The target is a bacterial YopX protein domain-containing protein.

Target sequence: MSNVSMRNILWTLGRKKYKTYDDFIVAVTDYNNYICREPGLTNSWNPDEEISQQSILVVYEAGWKDEDATISLEIGEDDRALTMGRFLFSLNNTTYDFFKDADCCFFEGLELVNGNKYELWTGS

Starting minibinder sequence: RRSRFANRTRLAGVEFSLSYVARSIERAKEYGDLEAVLAEMSPKERKAFLAFLRKYFPELLRQ

The two are predicted to dock like this:
């Protein structure tokens, strides 16, 4: 449990693809600022924060779908730093079709499995 | 099936998942779904969520 990062970053996958990084960053920033404007909810969204020194492999198994559905997705570029914003932009756009009709589509963080491999957590 | 771990928060002493609170606010704000959101909650949850909205998101309780 202690290996789960980005747990307090609020975002719903499957709602919209974004044409530009800047438009995506505005949308996520506005979403987190609005929900976390009161002291009971900590706003941890910082799109420039480095989350990895290299690309990461994101895996996900959707137990809530009728069939064994999985994601295996490389995000970022080899040996280049990956920021929180670039990670979420790529995740959002590449997983749009996977999550667009799903109940279990709320981003709930990344669990480090090993090396550069992370498991995506989602909730409903 | 892998275990899901949801962050929890308390609203007026009642525990909610953080994701459910965020999605419920989103539904009320962007889709006008506040009545449907409240109908999904238990009476205790509904009271707590409304108290939370009255304090921090009064615009969502339009009159």

All structures and binding outcomes here come from computation, and none has been checked by experiment.

Phe52, in the binder's third helix, has no steady contact with the target. What follows from changing Phe52 to Ser?

Result: The substitution is predicted to diminish binding sharply, and no reliable pose emerges. Lost target contacts cannot explain this, though the ring may help support the binder's own fold. The starting design remains the running best.

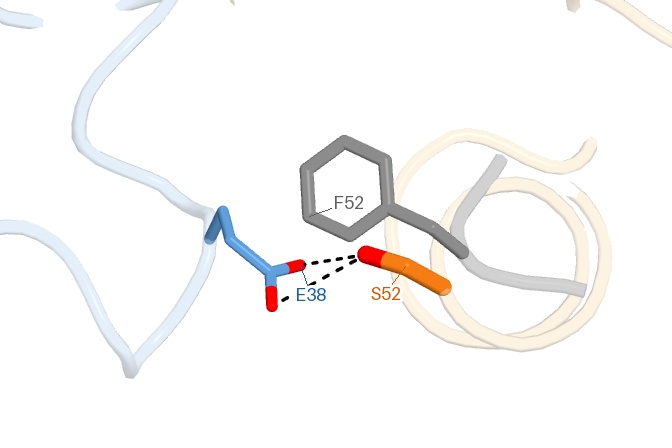
Phe52 to Ser near target Glu38, with the old side chain gray, the new one orange and target residues blue. The close-ups each come from a single predicted structure, whose polar contacts are dashed; some don't hold up in repeat predictions, and the text doesn't count them.

Lys29, in the binder's first helix, packs against target Tyr34. What happens when Lys29 to Arg is combined with Phe52 to Ser?

Result: Together they are predicted to boost binding greatly, and both enter the running best. Arg29 still lies against Tyr34 and adds a salt bridge to target Asp30, while Ser52 hydrogen-bonds to target Glu38. Since Ser52 alone fared badly, arginine makes the difference here, probably because its broad charged tip can serve both an acid and a ring. Whether Ser52 adds anything is untested.

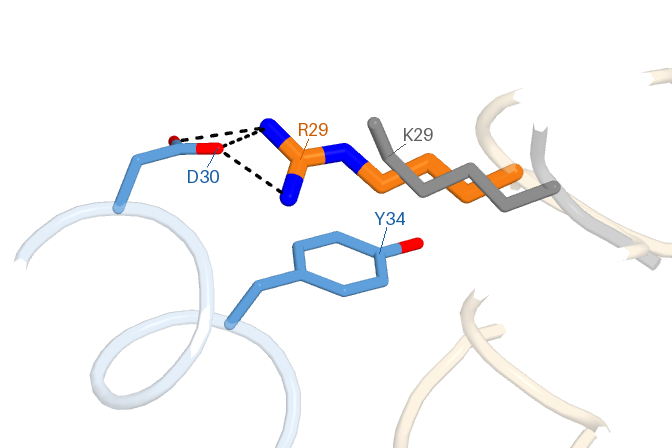
Lys29 to Arg, with target Asp30 and Tyr34.

In the binder's fourth helix, Glu59 packs on target Tyr34, hydrogen-bonds to it and forms a salt bridge with target Arg37. How does Glu59 to Ile fare?

Result: This variant is predicted to diminish binding severely and has no dependable pose. Isoleucine offers neither charge nor a hydrogen-bond acceptor, which likely leaves those target side chains without a partner.

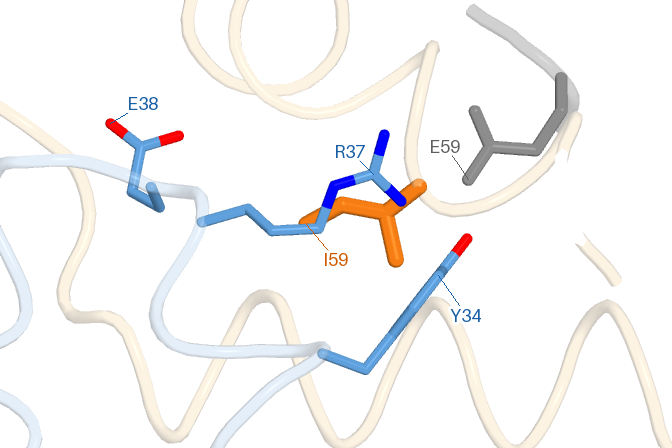
Glu59 to Ile, with target Tyr34, Arg37 and Glu38.

Phe57, in a binder loop, rests against target Tyr34, Ile35, Arg37 and Glu38. What is the effect of Phe57 to Leu?

Result: Leucine is predicted to diminish binding greatly, and the binder cannot be placed with confidence. Hydrophobicity alone seems insufficient, as covering this patch may take a broad, flat ring.

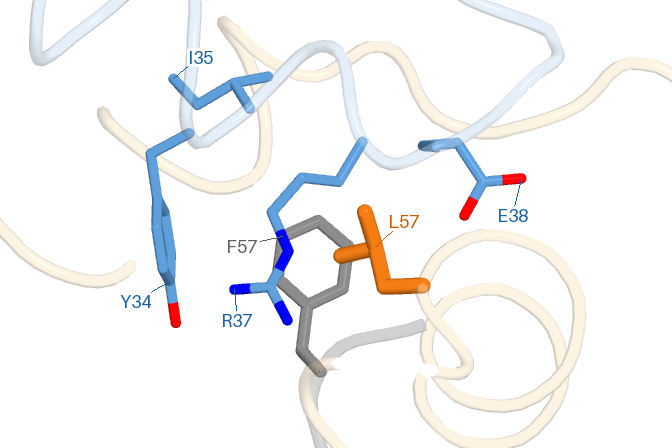
Phe57 to Leu, with target Tyr34, Ile35, Arg37 and Glu38.

Tyr56, in the binder's third helix, packs on target Glu38 and Pro39, and its backbone hydrogen-bonds to target Arg37. What does Tyr56 to Glu do?

Result: The change is predicted to diminish binding steeply, leaving the pose uncertain. Glutamate gives up the ring's packing surface and would bring a negative charge close to Glu38, and either could be costly.

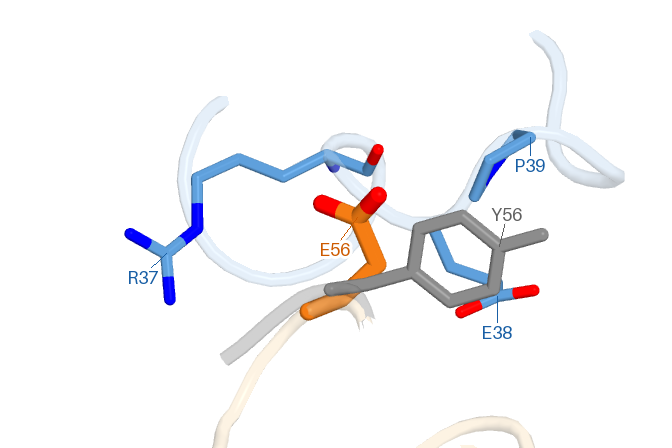
Tyr56 to Glu, with target Arg37, Glu38 and Pro39.

In the binder's first helix, Glu26 forms a salt bridge with target Arg15 and both packs on and hydrogen-bonds to target Tyr31. The binder's own Tyr31 only grazes Arg15. How do Glu26 to Ser and Tyr31 to Phe perform together?

Result: The pair is predicted to diminish binding heavily, with no trustworthy pose. Short, neutral serine cannot replace the salt bridge, making it the likelier cause, but neither substitution is tested alone.

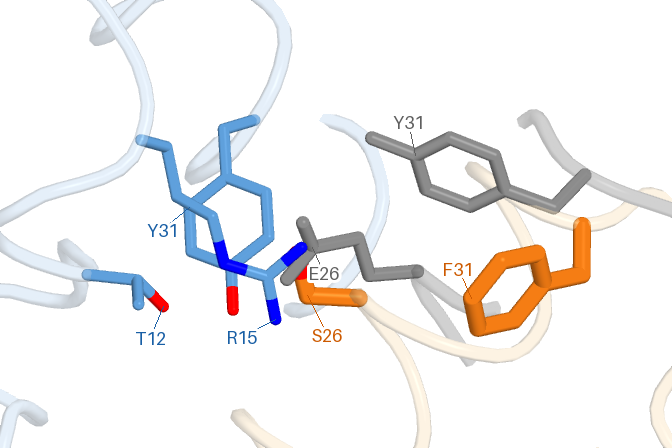
Binder Glu26 to Ser and Tyr31 to Phe, with target Thr12, Arg15 and Tyr31.

Arg23, in the binder's first helix, packs on target Phe106 and hydrogen-bonds to the backbone of target Asp103 and Ser124. What comes of Arg23 to Met?

Result: Methionine is predicted to boost binding and joins the running best. It gives up the hydrogen bonds but packs on both Phe106 and Ser124. A flexible nonpolar chain plausibly suits this surface, and it removes a positive charge that lay near target Arg15 in the starting design.

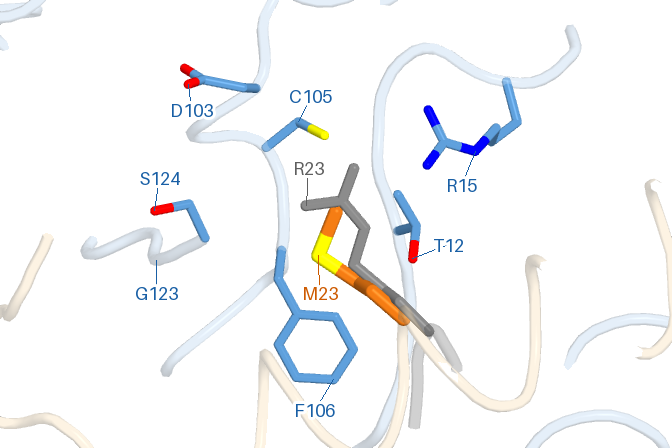
Arg23 to Met, with target Arg15, Asp103, Phe106 and Ser124 among the residues drawn.

One turn earlier in that helix, Ser19 touches target Phe106 and hydrogen-bonds to target Glu108. What happens with Ser19 to Tyr?

Result: Tyrosine is predicted to diminish binding by a wide margin. The pose shifts and Tyr19 finds no steady contact. Binder Met23 also loses target Ser124, and binder Glu26 loses a hydrogen bond to target Thr12. The ring is probably too large for the space serine occupies.

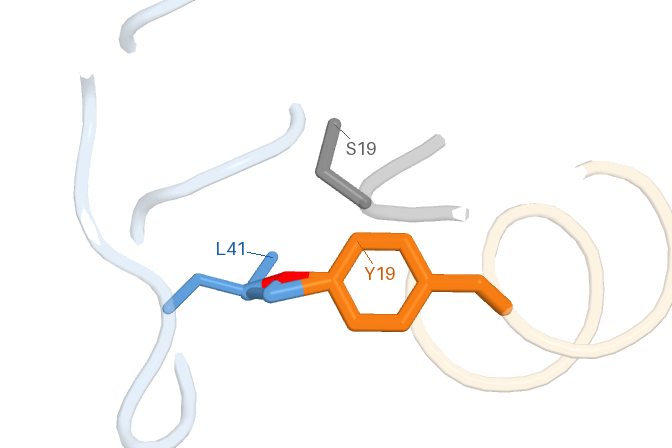
Ser19 to Tyr, with target Leu41.

Binder Glu59 still engages target Tyr34 and Arg37. How does the design respond to Glu59 to Ala?

Result: Alanine is predicted to diminish binding drastically, and no convincing pose is found. With a small side chain faring as poorly as isoleucine, the missing carboxylate is a likelier explanation than crowding.

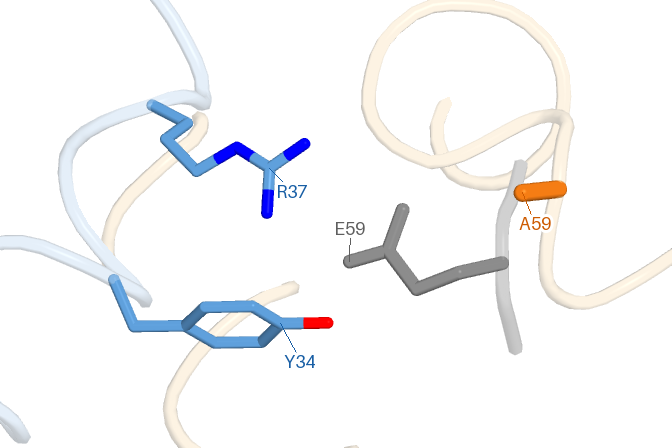
Glu59 to Ala, with target Tyr34 and Arg37.

Binder Met23 lies against target Phe106 and Ser124. What is the outcome of Met23 to Gly?

Result: This substitution is predicted to diminish binding strongly. Gly23 merely brushes target Tyr31 and Phe106. Despite some new packing nearby, binder Ala22 loses Phe106 and binder Arg29 loses its salt bridge. Glycine probably leaves a gap and may also loosen the helix.

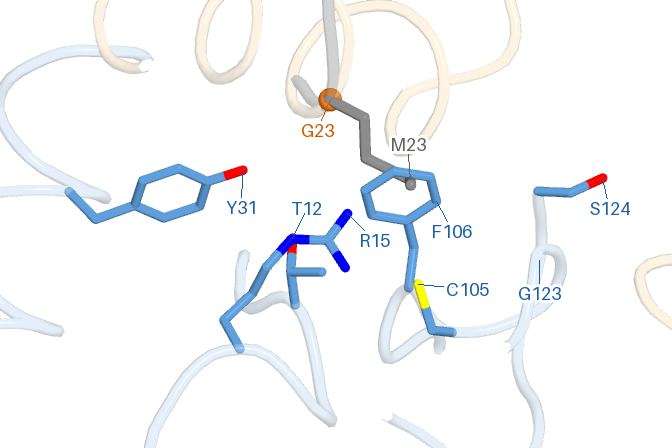
Met23 to Gly, with target Tyr31, Phe106 and Ser124 among the residues drawn.

Ile25, in the binder's first helix, packs against target Tyr34 and Ile35. How does Ile25 to Gly turn out?

Result: The variant is predicted to diminish binding greatly and does not settle into a credible pose. Glycine strips away nonpolar packing at the patch that binder Phe57 also covers, and its flexibility may weaken the helix.

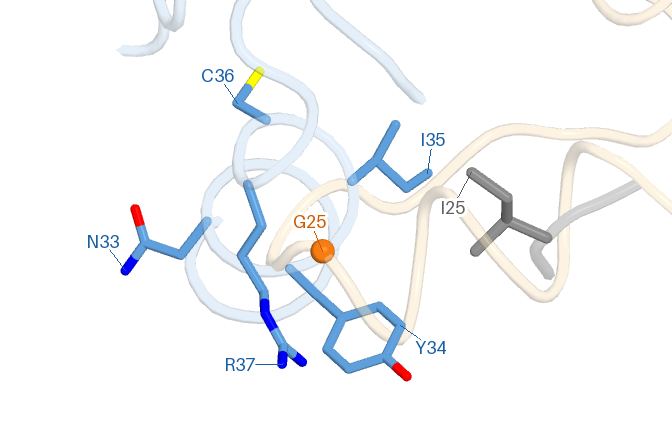
Ile25 to Gly, with target Tyr34, Ile35 and their neighbors.

In the same helix, Ala22 sits against target Ile35 and Phe106, and Met23 against Phe106 and Ser124. What do Ala22 to Met and Met23 to Arg do in combination?

Result: They are predicted to diminish binding sharply. Met22 reaches target Leu10, Trp11, Tyr31 and Phe106, while Arg23 packs on Phe106 and hydrogen-bonds to the Ser124 backbone. However, binder Glu26 loses its hydrogen bonds to target Thr12 and Tyr31. Restoring arginine undoes an earlier gain, and the bulkier Met22 may displace the helix, though its share is not isolated.

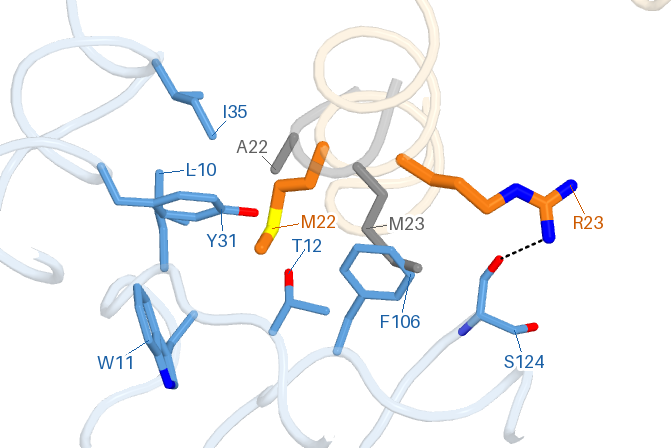
Ala22 to Met and Met23 to Arg, with target Leu10, Trp11, Tyr31, Phe106 and Ser124 among the residues drawn.

Thr9, in the binder's first strand, packs on target Leu41. What follows from Thr9 to Val?

Result: Valine is predicted to boost binding and is carried into the running best. It packs on target Gly40 as well as Leu41. Elsewhere, binder Arg1 gains packing on target Trp121, and binder Ser3 replaces Ser19 as the hydrogen-bond partner of target Glu108. Valine keeps threonine's strand-friendly branched shape but has a methyl in place of the hydroxyl, which likely suits this nonpolar spot.

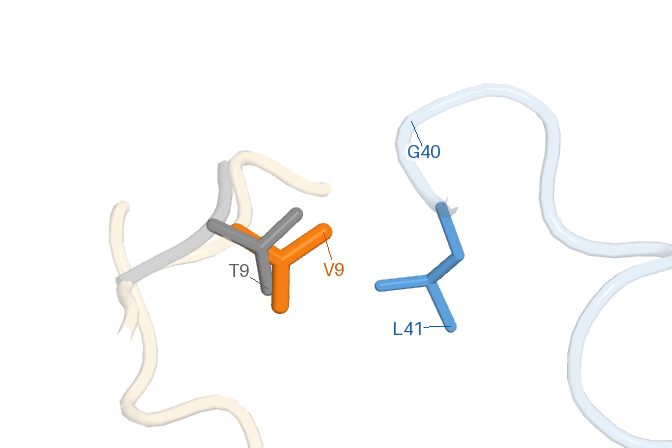
Thr9 to Val, with target Gly40 and Leu41.

Ala6, in the binder's N-terminal loop, only skims target Arg7 and Glu108, while binder Met23 packs on target Phe106 and Ser124. What is the effect of Ala6 to Ser with Met23 to Phe?

Result: The combination is predicted to diminish binding. Ser6 grazes Arg7, and Phe23 makes only glancing contact with target Thr12, Arg15 and Ser124, no longer packing on Phe106. Binder Arg1 also loses a salt bridge to target Glu119. A rigid ring may fit less well than methionine, but the two substitutions cannot be separated.

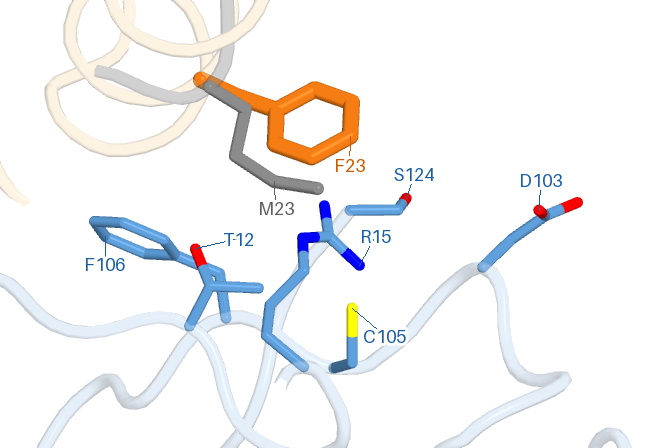
Met23 to Phe, with target Thr12, Arg15, Phe106 and Ser124 among the residues drawn.

Phe5, in the same binder loop, packs on target Val4, Glu111 and Trp121, and its backbone hydrogen-bonds to target Arg7. How does Phe5 to Leu compare?

Result: Leucine is predicted to leave binding about the same, so the running best keeps Phe5. Leu5 retains Val4, Trp121 and the backbone bond, although the Glu111 contact and binder Ser3's hydrogen bond disappear. A sizable nonpolar side chain appears to be enough here.

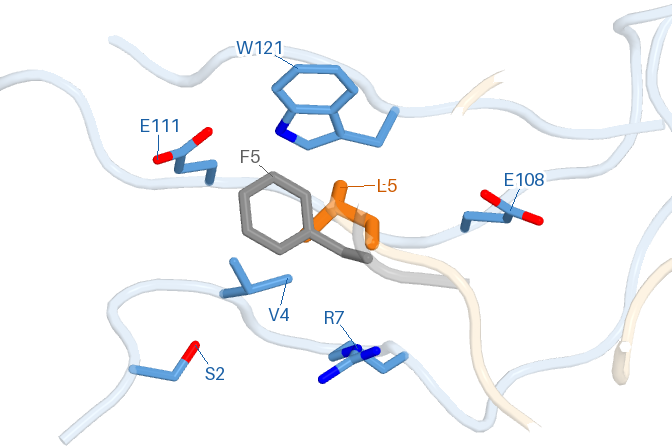
Phe5 to Leu, with target Val4, Arg7, Glu111 and Trp121 among the residues drawn.

Arg2, near the binder's N-terminus, lightly touches target Trp64, Cys104, Trp121 and Thr122, while binder Glu59 pairs with target Tyr34 and Arg37. What comes of Arg2 to Phe with Glu59 to Trp?

Result: This pairing is predicted to diminish binding severely. Phe2 packs on target Gly123, but Trp59 has no lasting contact, and binder Arg1, Val9 and Ala22 each lose some packing. The earlier variants at position 59 point to the lost glutamate, although Phe2 may contribute.

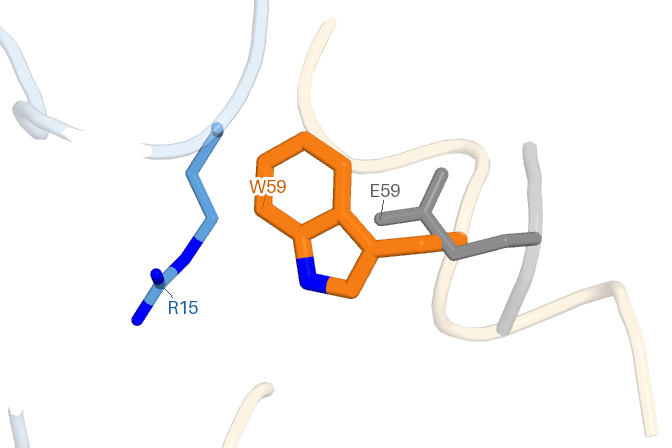
Glu59 to Trp, with target Arg15.

Ser3, in the binder's N-terminal loop, hydrogen-bonds to target Glu108. What does Ser3 to Tyr do?

Result: The substitution is predicted to have little effect on binding, and the running best stands. Tyr3 just brushes target Trp121, and both the Glu108 bond and binder Arg1's packing on Trp121 are lost. That hydrogen bond seems dispensable, as the Leu5 variant also suggests.

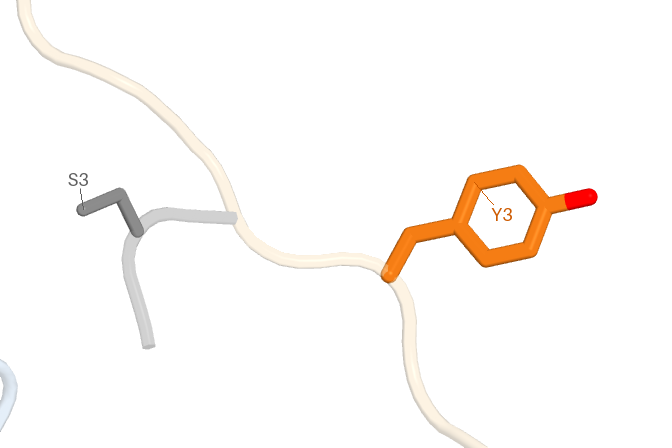
Ser3 to Tyr, with no target residue close enough to be drawn.

Binder Tyr56 packs on target Pro39 and hydrogen-bonds through its backbone to target Arg37, which also forms a salt bridge with binder Glu59. How do Tyr56 to Phe and Glu59 to Arg fare together?

Result: They are predicted to diminish binding greatly. Phe56 packs on target Glu38 and Pro39 but lacks the backbone bond, and Arg59 makes no steady contact. Losing the acid is the likelier cause, perhaps worsened by repulsion from Arg37, though neither substitution is tested alone.

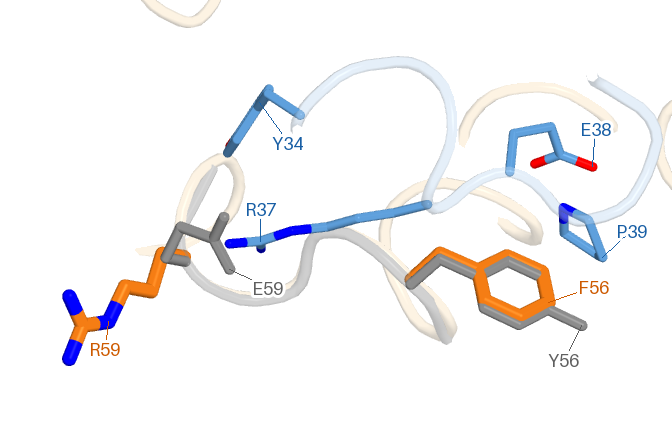
Tyr56 to Phe and Glu59 to Arg, with target Tyr34, Arg37, Glu38 and Pro39.

The best design overall carries Thr9 to Val, Arg23 to Met, Lys29 to Arg and Phe52 to Ser. Its interface is modelled with confidence, and it is predicted to bind far better than the starting design.

Final sequence: RRSRFANRVRLAGVEFSLSYVAMSIERAREYGDLEAVLAEMSPKERKAFLASLRKYFPELLRQ

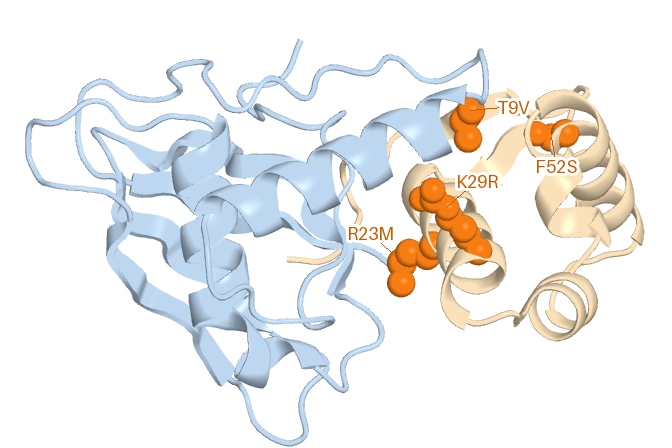
The final complex, with the target pale blue, the binder pale orange and the side chains that differ from the start as orange spheres.

For this target, the predictions favor nonpolar packing bordered by well-matched charges. Around target Tyr34 and Ile35, they favor Ile25 and an aromatic Phe57 on the binder, with Tyr56's ring against target Pro39. Binder Glu59 pairs with target Arg37, and every variant replacing it fares much worse. Binder Arg29, tested only alongside Ser52, pairs with target Asp30, and binder Glu26 probably matters for target Arg15 and Tyr31.

Beside target Phe106, the predictions favor flexible, nonpolar Met23 and small side chains at binder position 19 and probably 22. Against target Leu41, they favor nonpolar Val9. Binder positions 3 and 5 appear more tolerant. They disfavor glycine at 23 or 25, a bulky ring at 19, an acid at 56, leucine at 57, and serine at 52 without Arg29.